Designing a minibinder against a Caudoviricetes coil-containing protein

An arginine stands out among the leucines midway along the binding site, where both helices of the starting binder reach it. The target is a coil-containing protein from an unclassified Caudoviricetes virus, and the binder has 94 residues. All structures and effects on binding here are computed, and none has been tested experimentally.

Target sequence: MYNHEAAEFEIERLQNNNSQLRTDRKALIRALRELQSDCVNKDASQVLDGDAFIQSRQLLTLMNIPGS

Starting design: MSYKELLKKLAKAYERNTKISKEWQKYLRKWYEVLIKILDGIGEDEKDGEGKDEIIELLDDIMDEIDKFLDLIEEDDEDEEEEEEEEERKRKKK

The predicted pose of the binder on its target:
């Protein structure tokens, strides 16, 4: 059941999904590396209030990795 | 190239990226355990005088596993980007 309008919509959707998946992986790795540094270099209140800890929780919530 | 052929190639790339995201699942579960331990252990909990050291060790272990995983996939990511650029060029010929 092809028409050009539906095909163009699906092409754009897949391109965006692929780009988003790659972007999400890079953001997750950056946050985890920064959290690693924070845990070594900062005291407890600084880690808990820090961007890396907050962003890590948000990223894990957004990434539905049990991925079924 | 027809829209049908382009869709097949993009769907294949999406399937691969989804499979890679599923491989992340085991590392993310370990990462979630680290966040829970940070909430429980970094505060004033003197019972875990070793708590921060344990958190650092867990993070180091996770990052070592992630580094090995990234070494395996970096070449494939470059190939996939080349395929997507080629698919876009083919779409523009229409």
């Amino acid at each position: 059941m092809y028409n050009h309008e539906a095909a163009e919509f699906e092409i754009e959707r897949l391109q965006n999904n692929n780009s988003q998946l790659r972007t999400d992986r890079k953001a997750l790795i950056r946050a985890l590396r920064e959290l690693q540094s924070d845990c070594v270099n900062k005291d407890a209140s600084q880690v808990l209030d820090g961007d890396a800890f907050i962003q890590s929780r948000q990223l894990l919530t957004l990434m539905n990795i049990p991925g079924s | 190239m027809s829209y049908k052929e382009l869709l097949k190639k993009l769907a294949k790339a999406y399937e691969r990226n989804t499979k890679i995201s599923k491989e992340w699942q085991k590392y993310l579960r370990k990462w979630y355990e680290v966040l829970i331990k940070i909430l429980d252990g970094i505060g004033e909990d003197e019972k875990d005088g070793e708590g921060k050291d344990e958190i650092i060790e867990l993070l180091d272990d996770i990052m070592d596993e992630i580094d090995k995983f990234l070494d395996l996939i970096e070449e494939d990511d470059e190939d996939e980007e080349e395929e997507e650029e080629e698919e876009e060029r083919k779409r523009k010929k229409k």

That arginine, target Arg25, forms a hydrogen bond with Asn17 in binder helix 1 and a salt bridge with Asp77 in helix 2. Each mutant is built on and compared with the current lead, initially the starting design.

Lys4Glu/Leu7Phe/Met63His is disfavored by the calculation. Originally, binder Leu7 rests against target Ala7, Glu10 and Ile11, binder Met63 meets target Leu32, Arg33 and Gln36, and binder Lys4 has no stable partner. Rigid rings might fit those surfaces poorly, but the mutant cannot be placed reliably, so the cause is uncertain.

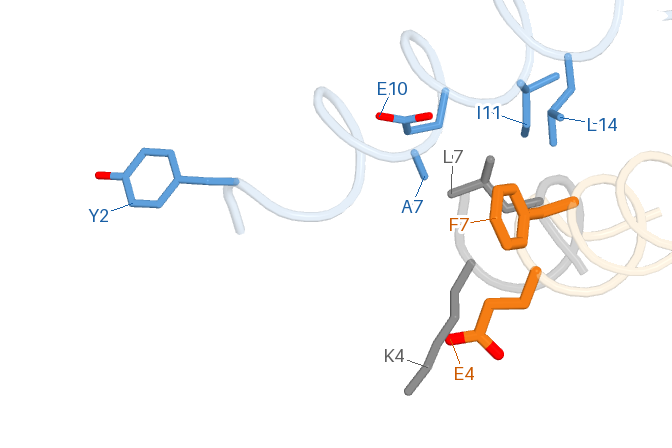
Leu7Phe and Lys4Glu near target Ala7, Glu10 and Ile11, with old side chains gray, new ones orange and target residues blue. In every panel, a dashed line is a polar contact in that particular model; the text counts only contacts that most of the models share.

Leu70Asn scores about level with the starting design, which stays the lead. In helix 2, asparagine touches target Ile29 just as leucine does, suggesting that this contact tolerates a polar side chain of similar size.

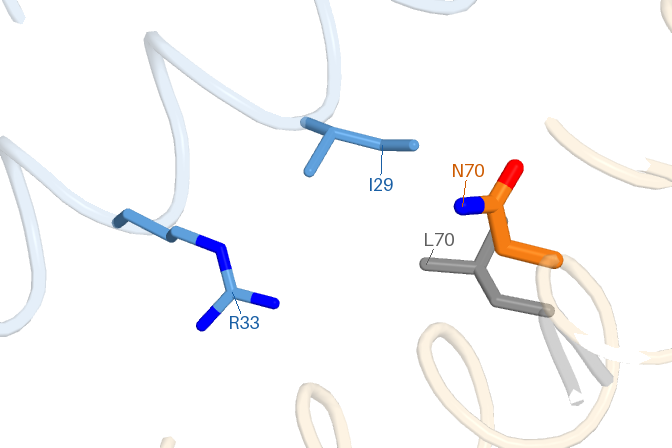
Leu70Asn beside target Ile29 and Arg33.

With Tyr3Gln/Leu59Phe, the modelled interface improves, and both substitutions are carried forward. At the start of helix 1, Gln3 exchanges tyrosine's hydrogen bond to target Glu8 for bonds to target His4, including its backbone. In helix 2, the larger Phe59 keeps target Gln36 and Cys39 and also reaches target Leu35. Either the new hydrogen bonds or the extra hydrophobic cover could be responsible.

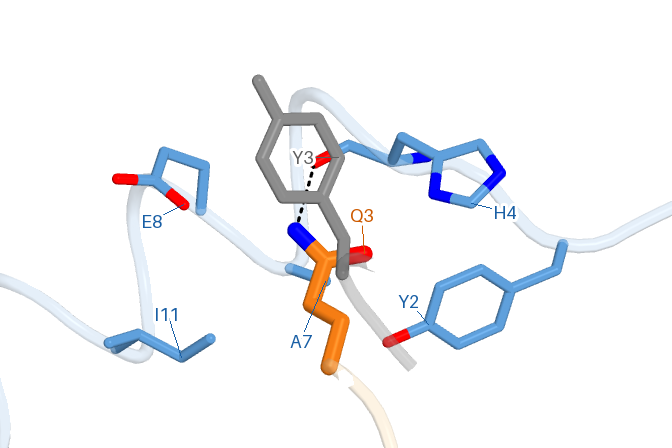
Tyr3Gln with target His4, Ala7, Glu8 and Ile11.

Glu74Leu scores far below the current lead. This helix 2 glutamate has no persistent target contact, and the mutant yields no trustworthy binding geometry, so contacts do not explain the drop. Removing a charge from the binder's acidic stretch may weaken its attraction to the target's arginines.

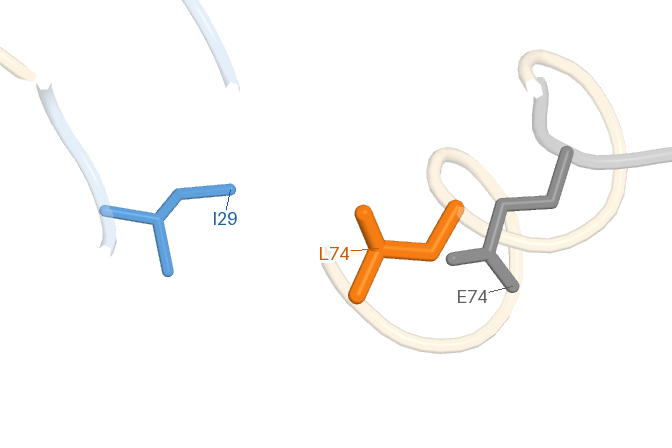
Glu74Leu near target Ile29, with the mutant laid onto the earlier design's pose.

Tyr14Glu/Gln25Ile/Glu88Val is favored by the calculation and becomes the lead. Binder Glu14 gives up tyrosine's contacts with target Leu21 and Ile65, but adds a salt bridge to target Arg13 and a hydrogen bond to target Asn17. Binder Ile25 replaces a hydrogen bond to the backbone of target Leu60 with packing against target Leu60 and Met63. Binder Val88 touches target Gln15, where glutamate had no steady partner. The first two substitutions seem well matched to their polar and nonpolar surroundings, though none is tested alone.

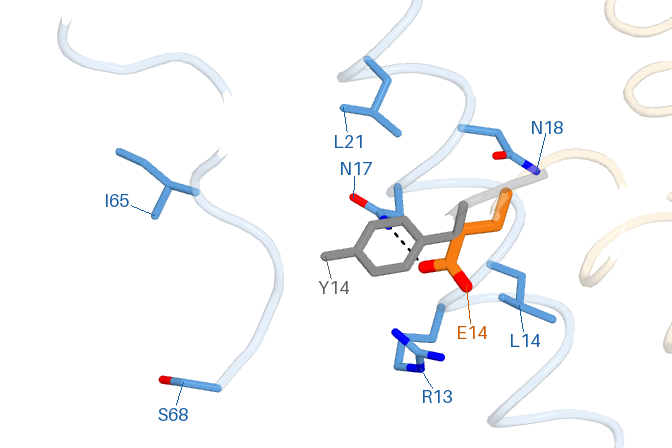
Tyr14Glu among target Arg13, Leu14, Asn17, Asn18 and Leu21.

For Trp24Val/Ile42Glu/Met63Lys, the modelled interaction gets stronger, and all three are kept. Binder Val24 retains target Leu28 and Ile29 while swapping target Arg25 for Leu32. Binder Glu42 loses isoleucine's contact with target Ala44, and binder position 63 moves from target Leu32 and Arg33 to Val40. Perhaps a smaller side chain lets the helices settle differently, but valine cannot be credited separately.

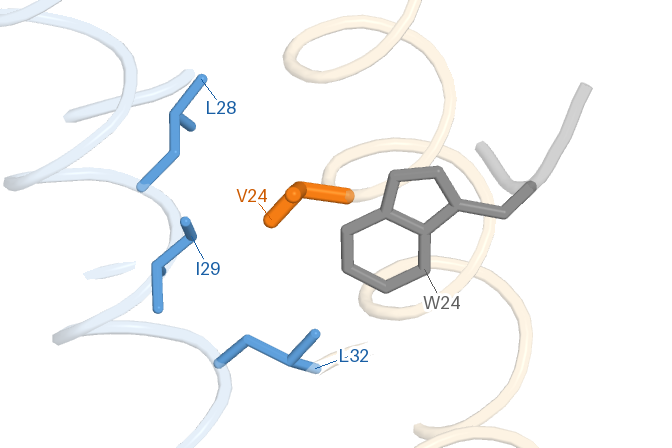
Trp24Val with target Leu28, Ile29 and Leu32, the old binder laid onto the new pose.

Ile56Lys is more likely to bind, by the model, and joins the lead. Neither side chain at this helix 2 position holds a target contact, although binder Leu39 now reaches target Ser45. Lysine may suit an exposed spot among acidic binder neighbors, but the contacts offer no direct explanation.

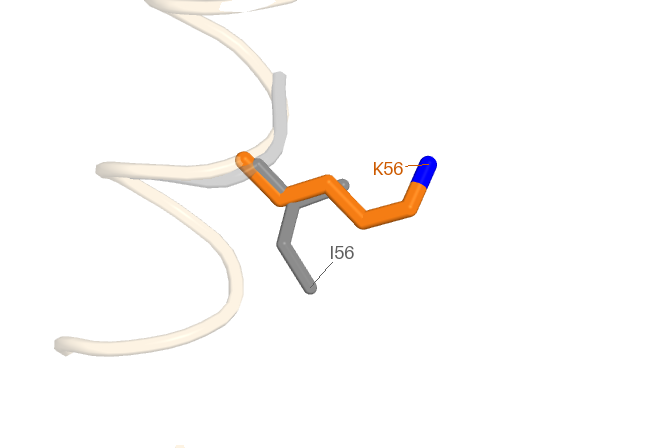
Ile56Lys, with no target residue close enough to draw.

Ala13Leu/Ile38Glu scores below the current lead. Binder position 13 only grazes target Asn18 and Arg22 with either side chain, while Glu38 mostly loses isoleucine's contact with target Ala44. Putting a charge beside that nonpolar spot is a plausible cost, and new salt bridges from binder Asp67 and Asp71 to target Arg33 do not rescue the mutant.

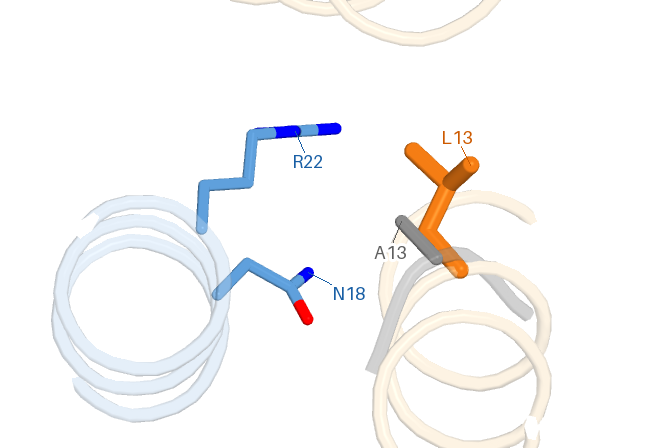
Ala13Leu near target Asn18 and Arg22.

With Leu39Tyr/Asp67Ser, the modelled interface deteriorates sharply. Binder Tyr39 meets the same target residues as leucine, Ala44, Ser45 and Leu48, and binder Ser67 preserves the hydrogen bond to target Gln36. These unchanged partners explain little, though the ring's bulk or the lost negative charge could matter.

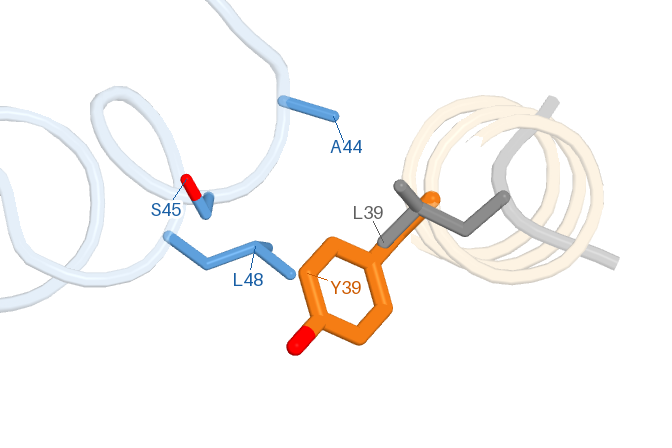
Leu39Tyr against target Ala44, Ser45 and Leu48.

Leu28Ala/Tyr32His/Ile73Val is less likely to bind, by the model. Binder Leu28 and Tyr32 both touch target Leu35, and neither replacement does. Binder His32 still hydrogen-bonds to target Ser56, Ala28 picks up target Leu28 and Leu60, and Val73 adds target Arg25. The smaller side chains may fill the interface less well despite their new neighbors.

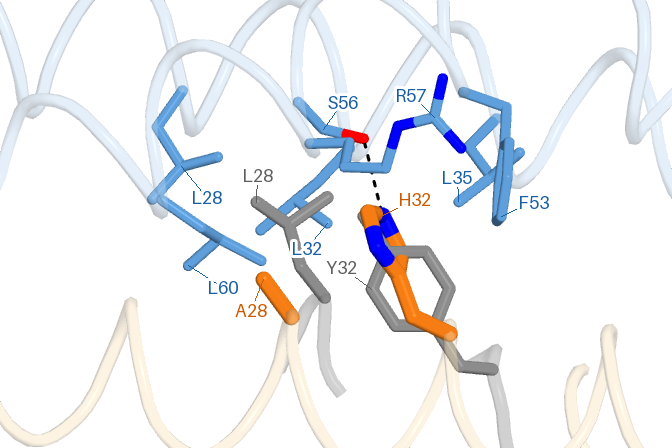
Tyr32His and Leu28Ala with target Leu32, Leu35, Phe53, Ser56 and Leu60.

Tyr32Gln/Arg91His is strongly disfavored by the calculation. Binder Gln32 keeps the hydrogen bond to target Ser56 but loses target Leu35 and Leu60. Near the end of helix 2, His91 makes a hydrogen bond to target Glu8 in place of arginine's salt bridge. Both the missing aromatic surface and the missing charge pair could contribute.

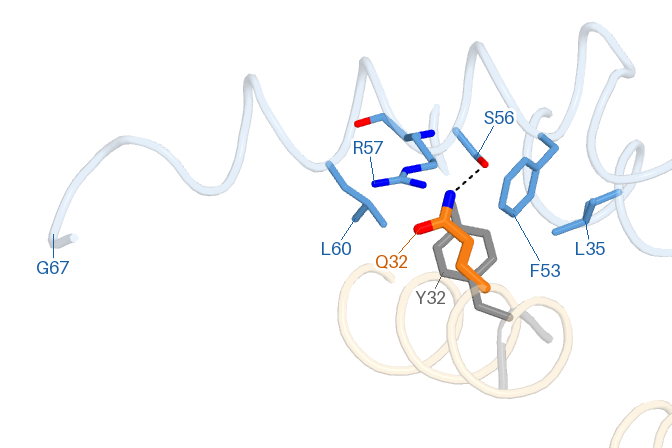
Tyr32Gln among target Leu35, Phe53, Ser56, Arg57 and Leu60.

Leu10Phe/Leu35Ile/Asp67Tyr makes the modelled interaction much weaker. Binder Leu35 nestles among target Cys39, Ala44, Val47 and Leu48, whereas isoleucine keeps only Cys39 of these and meets target Leu35 and Phe53. Binder Phe10 adds target Gln15, and Tyr67 still bonds to target Gln36 but carries no charge. Isoleucine's branching near the backbone may fit poorly, although the other substitutions could matter as much.

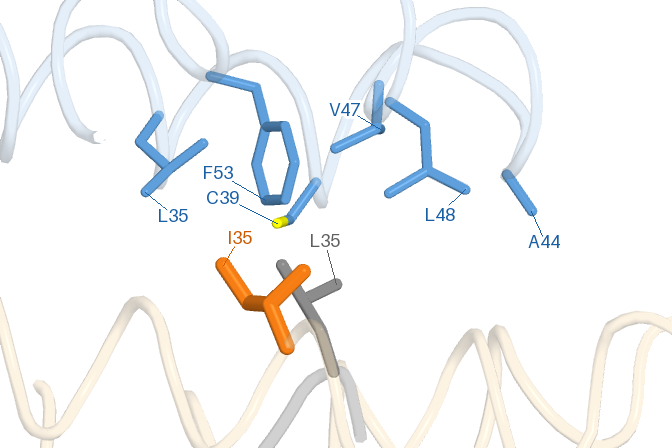
Leu35Ile with target Leu35, Cys39, Ala44, Val47, Leu48 and Phe53.

Lys4Glu/Asn17Ser/Glu84Lys leaves the modelled interaction essentially unchanged and is not kept. Binder Ser17 does asparagine's job, touching target Leu21 and hydrogen-bonding to target Arg25. Binder Glu4 only brushes target Tyr2, which lysine rests against, and Lys84 forfeits the salt bridge to target Arg22. That bridge seems dispensable, unless another change offsets its loss.

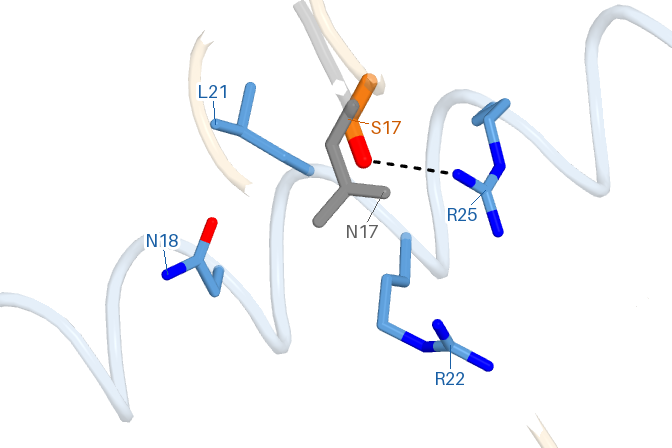
Asn17Ser near target Asn18, Leu21, Arg22 and Arg25.

Thr18Val/Tyr32Phe scores far below the current lead. Binder position 18 scarcely reaches target Leu21 either way. Binder Phe32 retains tyrosine's packing partners but has no hydroxyl to bond with target Ser56. That missing bond is the likeliest explanation, though an effect of valine on helix 1 cannot be excluded.

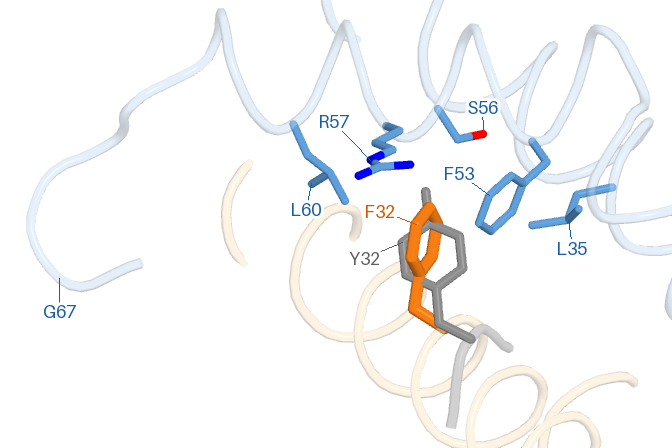
Tyr32Phe beside target Leu35, Phe53, Ser56, Arg57 and Leu60.

With Leu28Ala/Ile38Glu/Arg91Tyr, the modelled interface deteriorates. Binder Ala28 again loses target Leu35, and Glu38 lets go of target Ala44. Binder Tyr91 trades the salt bridge with target Glu8 for a hydrogen bond and also touches target Ile11. The first two substitutions each appeared in an earlier disfavored mutant, which suggests that their lost hydrophobic contacts matter.

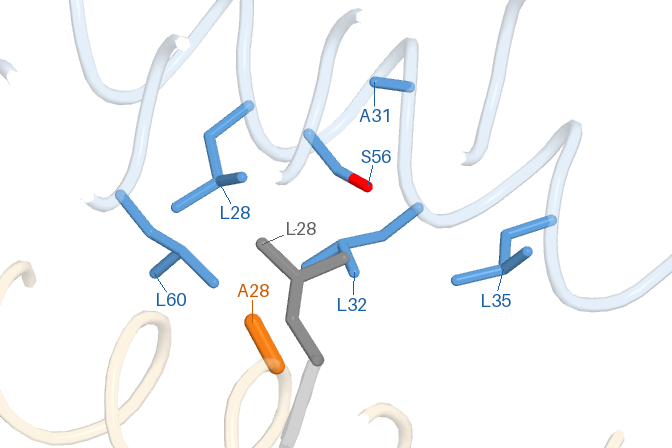
Leu28Ala with target Leu28, Leu32, Leu35 and Leu60.

Leu7Asn/Glu80Asp/Glu84Asp scores about the same as the current lead, which stays in place. Binder Asn7 only skims target Glu10 and Ile11, where leucine sits closely. Binder Asp84 loses the salt bridge to target Arg22, while position 80, previously just grazing that arginine, gains one to target Arg25. One charge pair may compensate for the other.

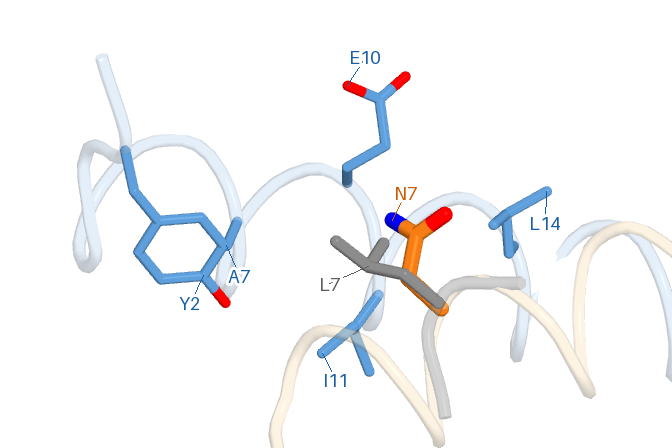
Leu7Asn near target Glu10, Ile11 and Leu14.

Gln3Met/Asp67Tyr/Leu70Phe is far less likely to bind, by the model. Binder Met3 still touches the target but cannot reproduce glutamine's hydrogen bonds to target Tyr2, His4 and Glu8. Binder Tyr67 keeps the bond to target Gln36 and leans on target Arg33, while Phe70 loses that arginine and retains target Ile29. Both mutants containing Asp67Tyr fall steeply, which casts suspicion on it without isolating it.

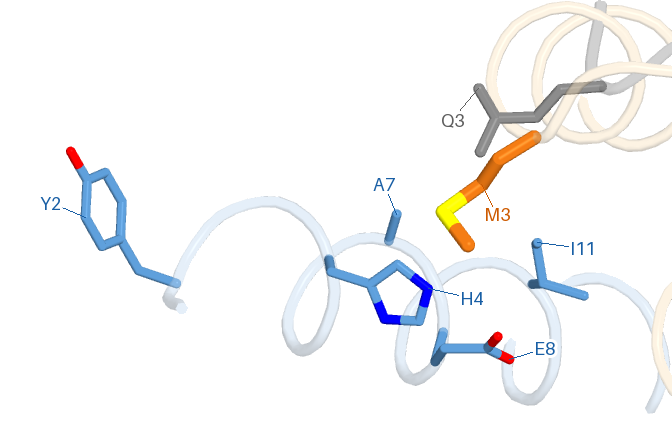
Gln3Met with target Tyr2, His4, Ala7 and Glu8.

The best design overall is the lead obtained with Ile56Lys, carrying Tyr3Gln/Tyr14Glu/Trp24Val/Gln25Ile/Ile42Glu/Ile56Lys/Leu59Phe/Met63Lys/Glu88Val. It scores far above the starting design, and its interface is predicted with confidence.

Final design: MSQKELLKKLAKAEERNTKISKEVIKYLRKWYEVLIKILDGEGEDEKDGEGKDEIKELFDDIKDEIDKFLDLIEEDDEDEEEEEEEEVRKRKKK

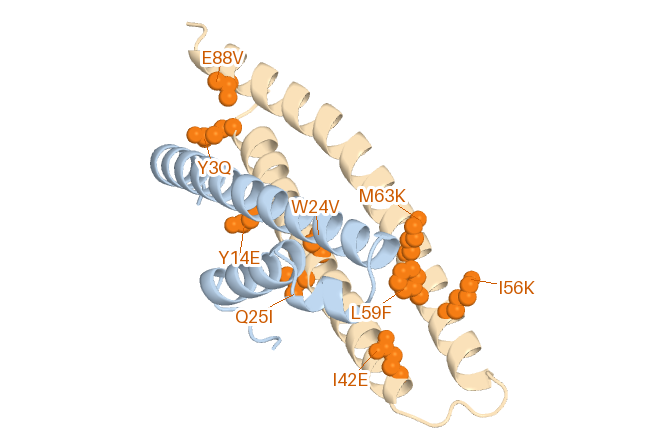
The whole final complex, with the target pale blue, the binder pale orange and side chains that differ from the start as orange spheres.

For this target, the predictions favor a hydrophobic face along binder helix 1. Val24, Ile25 and Leu28 cover the target's leucine-rich middle, while binder Leu35, Ile38 and Leu39 gather around target Ala44. Between these groups, binder position 32 appears to need tyrosine, with a ring for packing and a hydroxyl for target Ser56. Mutants with histidine, glutamine or phenylalanine there all score lower, though each carries other substitutions.

Around that core, the predictions favor polar partners: binder Gln3 for target His4 and Glu8, binder Glu14 for target Asn17, and a small hydrogen-bonding residue at binder position 17 for target Arg25. Helix 2 supplies Phe59 against target Cys39 and Val40, followed by Asp67, Glu74 and Asp77 facing target Gln36, Arg33 and Arg25, respectively. Binder positions 80 and 84 look more forgiving. The clearest substitution to avoid is Glu74Leu, which is strongly disfavored on its own. On the weaker evidence of combined substitutions, the predictions also favor avoiding alanine at binder position 28, isoleucine at 35, glutamate at 38, and tyrosine at 39 or 67.